# Substitutions in a minibinder against ADP-ribose pyrophosphatase

The target was ADP-ribose pyrophosphatase from Thermaceae.

Target sequence: MERTYLYRGRILNLALEGRYEIVEHKPAVAVIALKEGKMLFVRQMRPAVGLAPLEIPAGLIEPGEDPLEAARRELAEETGLKGDLTYLFSYYVSPGFTDEKTHVFLAENLEESQATPDEDEAIEVVWMPPEEALFRHRRGELGFSATGVVGGLYYHAFLRGR

Starting binder sequence: DDDAENFLFDFDSDEQNSIEVEILQILIKQLLQQIAERQGDDDDDEEIEKIMEWAKEVLENNDDGEEYWEAFEELVDIFHKLQ

Co-folded model of the target and the binder:
Amino acid sequence: MERTYLYRGRILNLALEGRYEIVEHKPAVAVIALKEGKMLFVRQMRPAVGLAPLEIPAGLIEPGEDPLEAARRELAEETGLKGDLTYLFSYYVSPGFTDEKTHVFLAENLEESQATPDEDEAIEVVWMPPEEALFRHRRGELGFSATGVVGGLYYHAFLRGR
Amino acid sequence: DDDAENFLFDFDSDEQNSIEVEILQILIKQLLQQIAERQGDDDDDEEIEKIMEWAKEVLENNDDGEEYWEAFEELVDIFHKLQ
Repeated sequence: MERTYLYRGRILNLALEGRYEIVEHKPAVAVIALKEGKMLFVRQMRPAVGLAPLEIPAGLIEPGEDPLEAARRELAEETGLKGDLTYLFSYYVSPGFTDEKTHVFLAENLEESQATPDEDEAIEVVWMPPEEALFRHRRGELGFSATGVVGGLYYHAFLRGR
Repeated sequence: DDDAENFLFDFDSDEQNSIEVEILQILIKQLLQQIAERQGDDDDDEEIEKIMEWAKEVLENNDDGEEYWEAFEELVDIFHKLQ
């Protein structure tokens, strides 16, 4: 069965394969970090939903970059921080229509980095207790992205008390 | 658009997981492994064994998100008691 492309973009392709509508998408990384009982979140306007949901630092893997390199770069670019990163797991963001995969890392021993955020990015750094973030999410009171959910659930399972 | 191909996608949509369900499945598997490692050779707690077996059945049967959520919370409670 052949895949027919309707659009080829910078970060994704839209295609048809038989009855399936498929988005081929660059893979991504996301970073969980906890400090003094607060998780490192970011917010930025997301045009696709018209909101600035609460996310953890995340971004696309660039050509020639492995997931660990991408995670370090995105953490620095979005938050100005660096740390010791450990791979945790990966997941598909929405396999019903896209192959986008996100690799999740834990960052420890956070320090300030010399990286300067892109001047065109309007990214807000938000430190919040993950229980509060998850509670607000479950009540529908806070826009919480997929990576935010990942961070909150991982904390609930494995990081409480730290 | 209301074409017949979109209707057929609805027929197969049970494979489309919410992100919460996919993450819960991953974490349930990790919790089961870690709980089993901590109980290993010295545990005869029948209640924990029943909960772990039920959680394994939830994963195997591809149940909906409510059962995954319940299994996750039970295993989290067990895991933290064993810490």

All structures and outcomes below were computed rather than measured, and real binding may differ.

1. With Leu24Gln and Ile26Leu in helix 2, the binder was predicted to bind far worse than the starting design. Gln24 kept the leucine's contact with target Leu153, but residue 26 moved from target Phe89 to Pro95 as the binder docked differently. Either the added polarity or the altered branching could have been responsible.

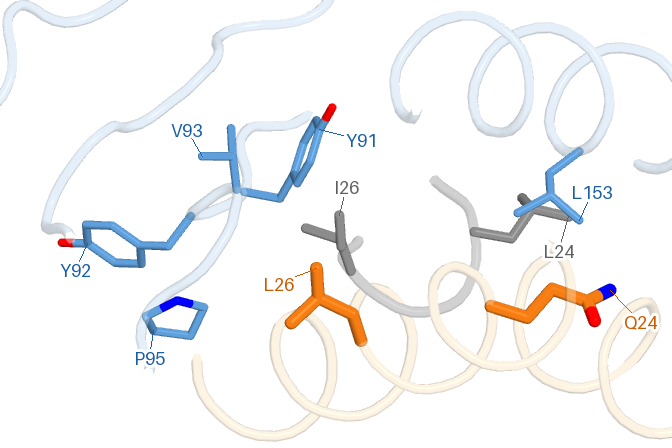
Ile26Leu and Leu24Gln near target Tyr91, Pro95 and Leu153, with the old binder laid onto the new pose (old side chains gray, new ones orange, target residues blue). Only one of the repeated predictions is pictured each time, with dashes for its possible hydrogen bonds; the description keeps to bonds found in a majority of the models.

2. Phe9Asp and Ile26Arg also gave far worse predicted binding than the start. Phe9 had rested against target Arg19 and Tyr20, whereas Asp9 found no lasting partner. Arg26 exchanged packing against target Phe89 for a hydrogen bond to the Ser90 backbone, probably poor compensation for the lost nonpolar contacts.

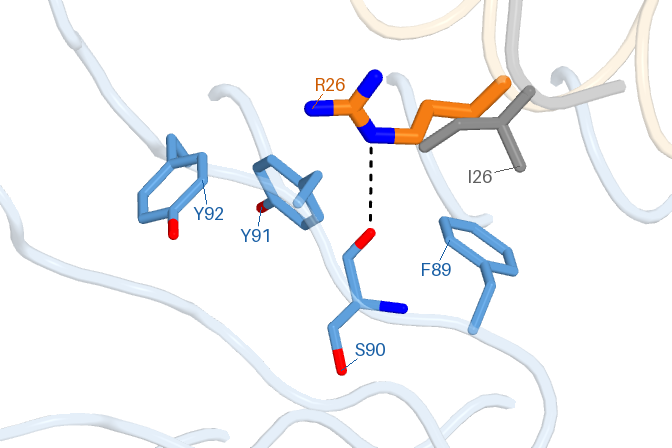
Ile26Arg beside target Phe89, Ser90, Tyr91 and Tyr92.

3. The starting design carrying Ile23Phe and Gln30Trp was predicted to bind far worse. Ile23 had nestled among target Tyr91, Val150 and Leu153, and Gln30 had lain against target Phe158. The variant could not be placed reliably, perhaps because one or both rings were too bulky.

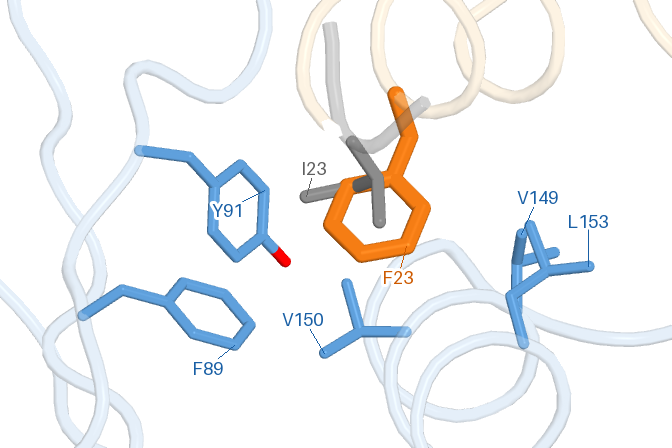
Ile23Phe among target Tyr91, Val149, Val150 and Leu153.

4. Glu22Val with Ile23Ala likewise left predicted binding far worse, and no dependable pose emerged. Valine could not reproduce the hydrogen bond from the Glu22 side chain to the backbone of target Tyr92, while alanine would fill less of the hydrophobic site occupied by Ile23.

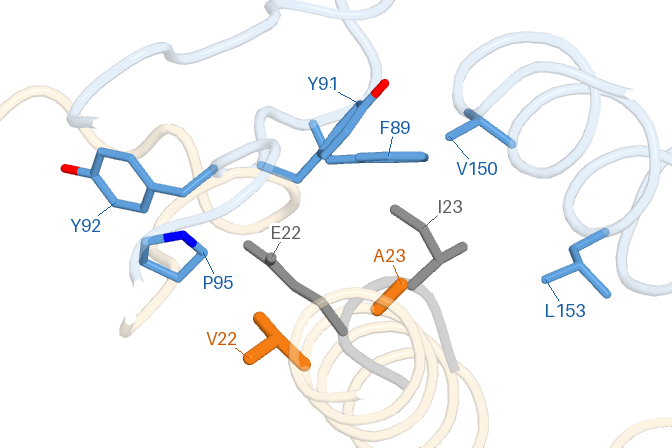
Ile23Ala and Glu22Val, laid onto the earlier pose, near target Tyr91, Tyr92 and Val150.

5. Next came Leu8Met and Leu27Glu, and the variant was predicted to bind far worse, leaving the start as the best design so far. Leu8 had made no stable contact, but Leu27 had lain against target Leu153 and Tyr154. The cost of burying a carboxylate there may explain why the docking became uncertain.

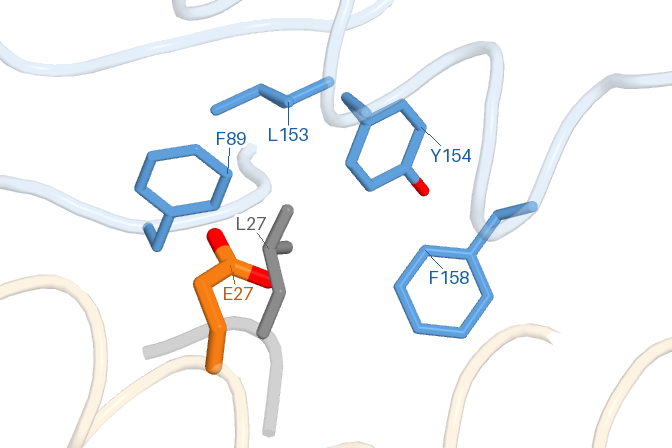
Leu27Glu, laid onto the earlier pose, near target Phe89, Leu153 and Tyr154.

6. Leu24Ile and Ile26Val left predicted binding about the same and were not kept. In a shifted pose, Val26 still met target Phe89, while binder residues 24 and 69 both lost contact with target Leu153. Valine, branched near the backbone like isoleucine, seemed an adequate replacement at position 26.

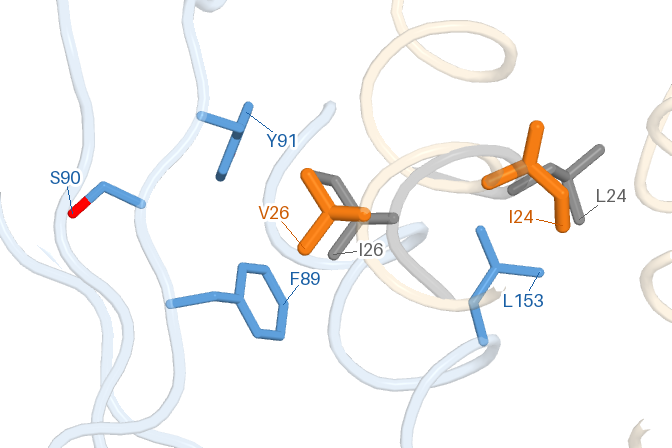
Ile26Val and Leu24Ile near target Phe89, Tyr91 and Leu153.

7. The variant with Asp41Lys and Trp69Tyr was predicted to bind better and became the best design so far. Loop residue 41 had no persistent target contact in either form. In helix 4, Tyr69 still lay against target Arg138, a suitable partner for an aromatic ring, but lost Leu153 as the pose shifted. These contacts did not explain the gain.

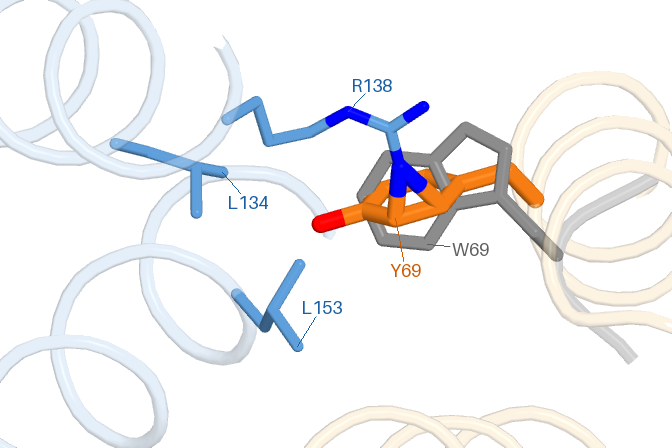
Trp69Tyr beside target Leu134, Arg138 and Leu153.

8. Adding Ser13Gly and Gln16Ala to that design made predicted binding far worse. Both lay in a binder loop, where Ser13 had no regular partner and Gln16 only grazed target His137 and Val149. Such slight contacts did not account for the loss of a reliable pose, although glycine may have loosened the loop.

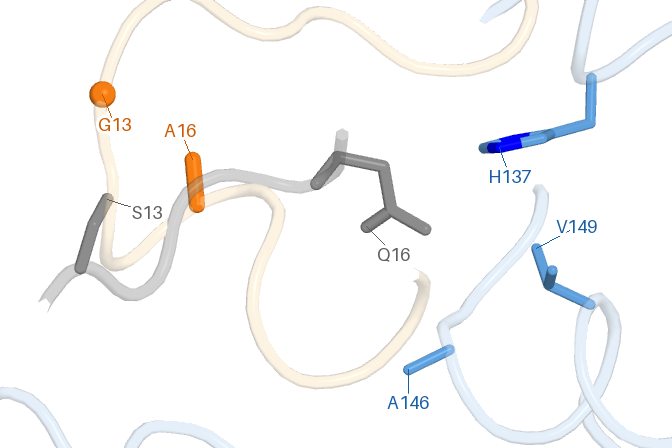
Gln16Ala and Ser13Gly, laid onto the earlier pose, near target His137, Ala146 and Val149.

9. With Ile19Pro and Val76Ser, the binder was predicted to bind better, and both were carried forward. Ile19 had touched target Tyr91, Val93 and Ala146; Pro19, early in helix 2 where proline is often tolerated, retained Val93. Val76 had met target His156 and Ala157, whereas Ser76 kept His156 and hydrogen-bonded through its backbone to target Arg160. As the pose shifted, binder Glu73 and Asp77 formed salt bridges with target Arg138 and Arg160, respectively, and binder Leu31 reached target Ala157, whose backbone lost its hydrogen bond with binder His80. The gain may have reflected this repositioning, and neither substitution could be credited alone.

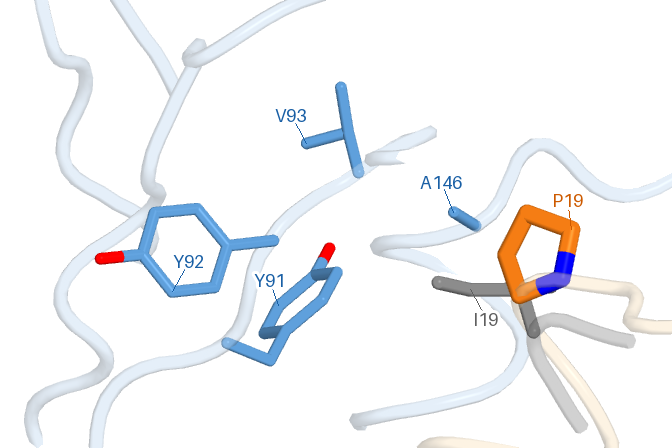
Ile19Pro near target Tyr91, Val93 and Ala146.

10. Phe7Ile and Tyr69Arg produced a variant predicted to bind far worse than the step 9 design. Residue 7 made no lasting contact before or after. Tyr69 had by then been touching both Arg138 and Leu153 of the target, but Arg69 held neither, and binder Glu73 lost its salt bridge as the pose moved. Repulsion from target Arg138 was a plausible cause.

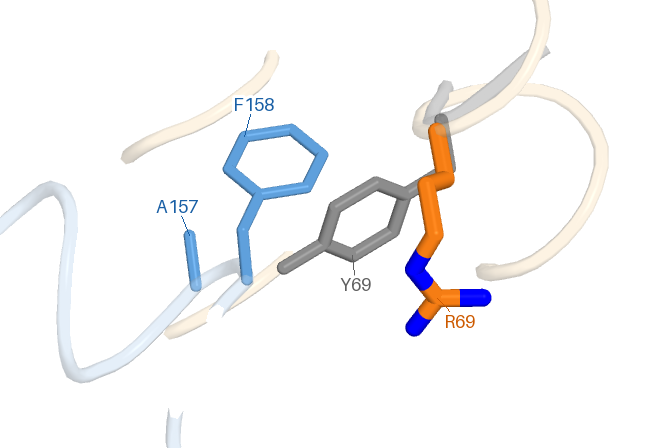
Tyr69Arg, with the old binder laid onto the new pose and target Ala157 and Phe158 drawn.

11. Predicted binding was also far worse with Ala4Phe and Leu27Lys, and the binder's placement became uncertain. Ala4 had not engaged the target, whereas Leu27 had sat among target Phe89, Leu153 and Tyr154. Together with step 5, this suggested that the site disfavored either charge, although neither substitution was tested alone.

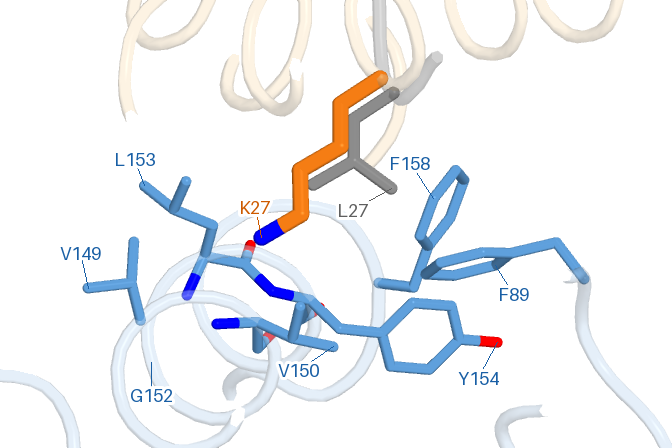
Leu27Lys, laid onto the earlier pose, among target Phe89, Leu153, Tyr154 and Phe158.

12. A variant combining Phe7Met with Ile23Phe was predicted to bind far worse. Residue 7 still lacked a partner, and Phe23 added target Ala146 to the isoleucine's contacts with Tyr91 and Val150. However, the binder shifted, separating its Leu27 from target Phe89 and its Tyr69 and Glu73 from target Arg138. Consistent with step 3, the ring seemed too large to fit without disturbing other contacts.

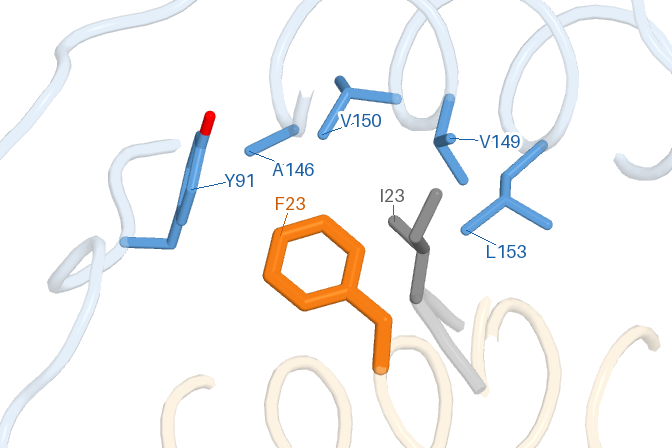
Ile23Phe near target Tyr91, Ala146 and Val150, with the old binder laid onto the new pose.

13. Glu5Ala and Leu31Pro led to far worse predicted binding, with no trustworthy pose. Glu5 had lacked a stable contact, while Leu31 had rested on target Ala157 and Phe158. Unlike position 19, position 31 lay well inside helix 2, where proline probably disrupted the backbone hydrogen bonding.

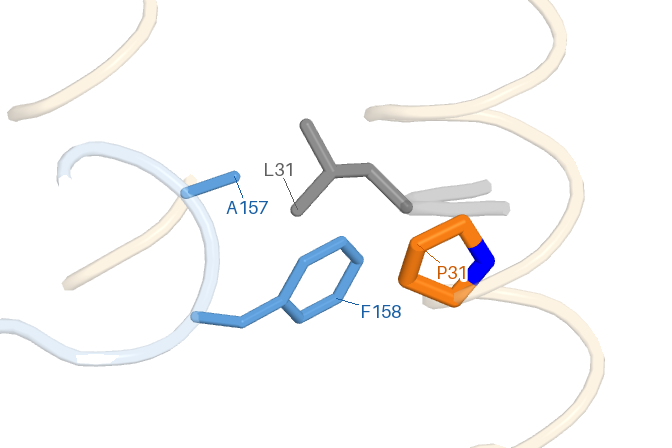
Leu31Pro, laid onto the earlier pose, beside target Ala157 and Phe158.

14. After Trp54Phe and Glu73Asp, the binder was predicted to bind better, replacing the step 9 design as the best design so far. Residue 54, in helix 3, had no consistent target contact in either form. The shorter Asp73 preserved the salt bridge with target Arg138, and binder Ile23 gained a contact with target Val149. A less flexible ion pair or altered packing within the binder might have helped, but the two could not be separated.

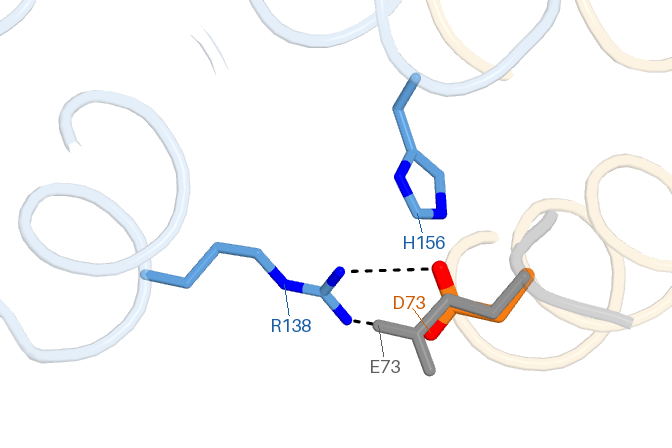
Glu73Asp beside target Arg138 and His156.

15. The loop substitutions Gln16Ala and Asn17Phe made little difference to predicted binding and were set aside. Residue 16 had no regular partner, and Phe17, like the asparagine, only brushed target Pro95. Elsewhere, binder Glu20 gained packing against target His137, while binder Ile23 and Ile26 lost target Val149 and Tyr91, respectively. The tolerance of Gln16Ala here pointed tentatively to Ser13Gly as the problem in step 8.

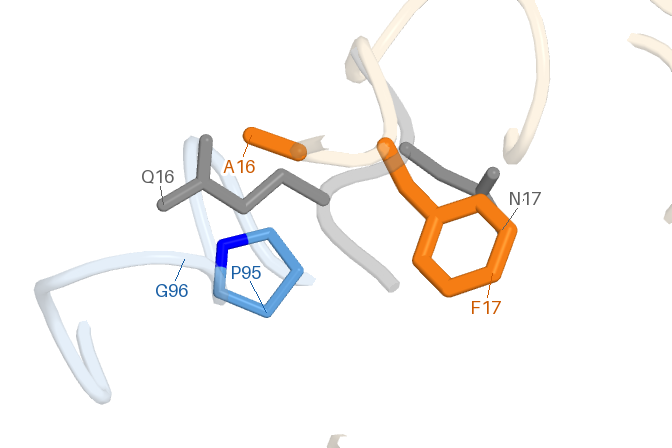
Asn17Phe and Gln16Ala near target Pro95 and Gly96.

16. With Glu22Asn and Asp63Ser, the binder was predicted to bind about as well as the step 14 design, which was retained. Asn22 traded packing against target Tyr91 and Tyr92 for Pro95 but preserved the hydrogen bond to the Tyr92 backbone, suggesting that a neutral amide could serve here. Loop residue 63 formed no lasting contact either way.

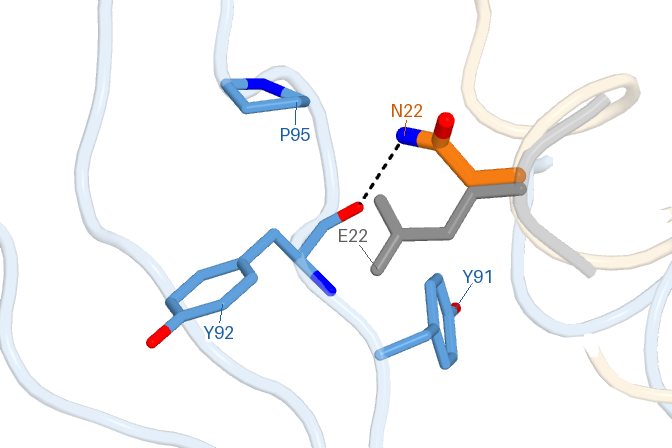
Glu22Asn beside target Tyr91, Tyr92 and Pro95.

17. Pairing Glu22Asn with Gln30Leu gave a variant predicted to bind worse, and it was not kept. Asn22 held only the hydrogen bond to the target Tyr92 backbone. Leu30 reached target Phe89 as well as Phe158, but binder Ile23 lost target Val149. Comparison with step 16 suggested that Gln30Leu was unfavorable despite its added contact, although Asp63Ser was also absent.

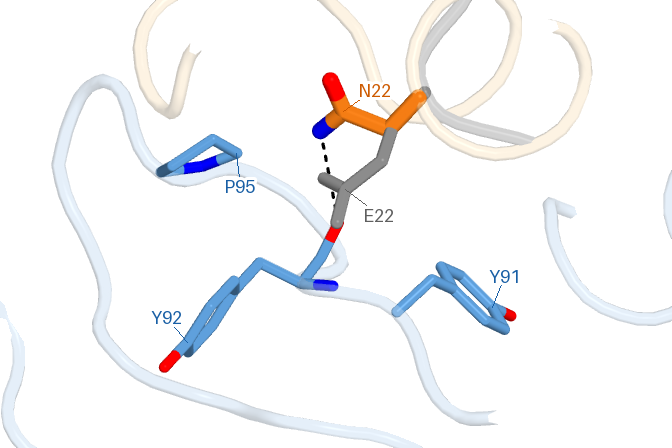
Glu22Asn with target Tyr91, Tyr92 and Pro95.

The best design overall came from step 14 and was predicted to bind far better than the start, in a confidently modelled complex. It carried Ile19Pro, Asp41Lys, Trp54Phe, Trp69Tyr, Glu73Asp and Val76Ser.

Final binder sequence: DDDAENFLFDFDSDEQNSPEVEILQILIKQLLQQIAERQGKDDDDEEIEKIMEFAKEVLENNDDGEEYYEAFDELSDIFHKLQ

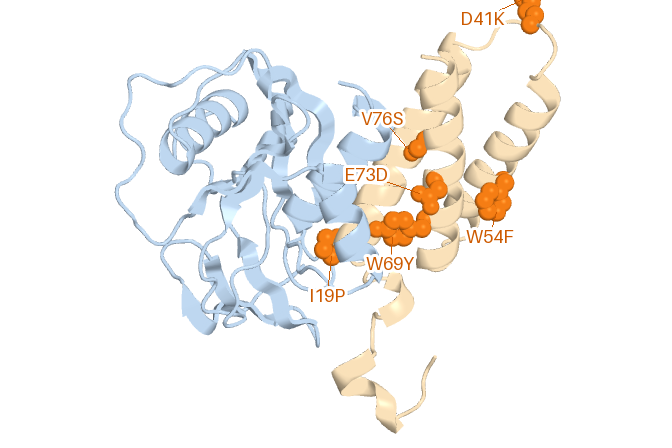
The final complex, with the target pale blue, the binder pale orange and the side chains that differ from the start as orange spheres.

The predictions favored an interface carried by binder helices 2 and 4. In helix 2, medium-sized aliphatic side chains at 23, 24, 26, 27 and 31 covered the target's hydrophobic surface, including Phe89, Tyr91, Val150, Leu153, Tyr154 and Phe158. They were flanked on the binder by Pro19, by Gln30 and by a polar residue at 22 able to hydrogen-bond to the target Tyr92 backbone.

In helix 4, the favored arrangement had an aromatic residue at 69 against target Arg138, serine at 76, and acidic residues at 73 and 77 paired with target Arg138 and Arg160. Binder Phe72 and Phe79 added packing but were never varied. With the caution that every substitution was tested in a pair, the predictions argued against charge at 26 or 27, a much larger or smaller side chain at 23, leucine at 30, arginine at 69, glycine at 13 and proline deep within helix 2.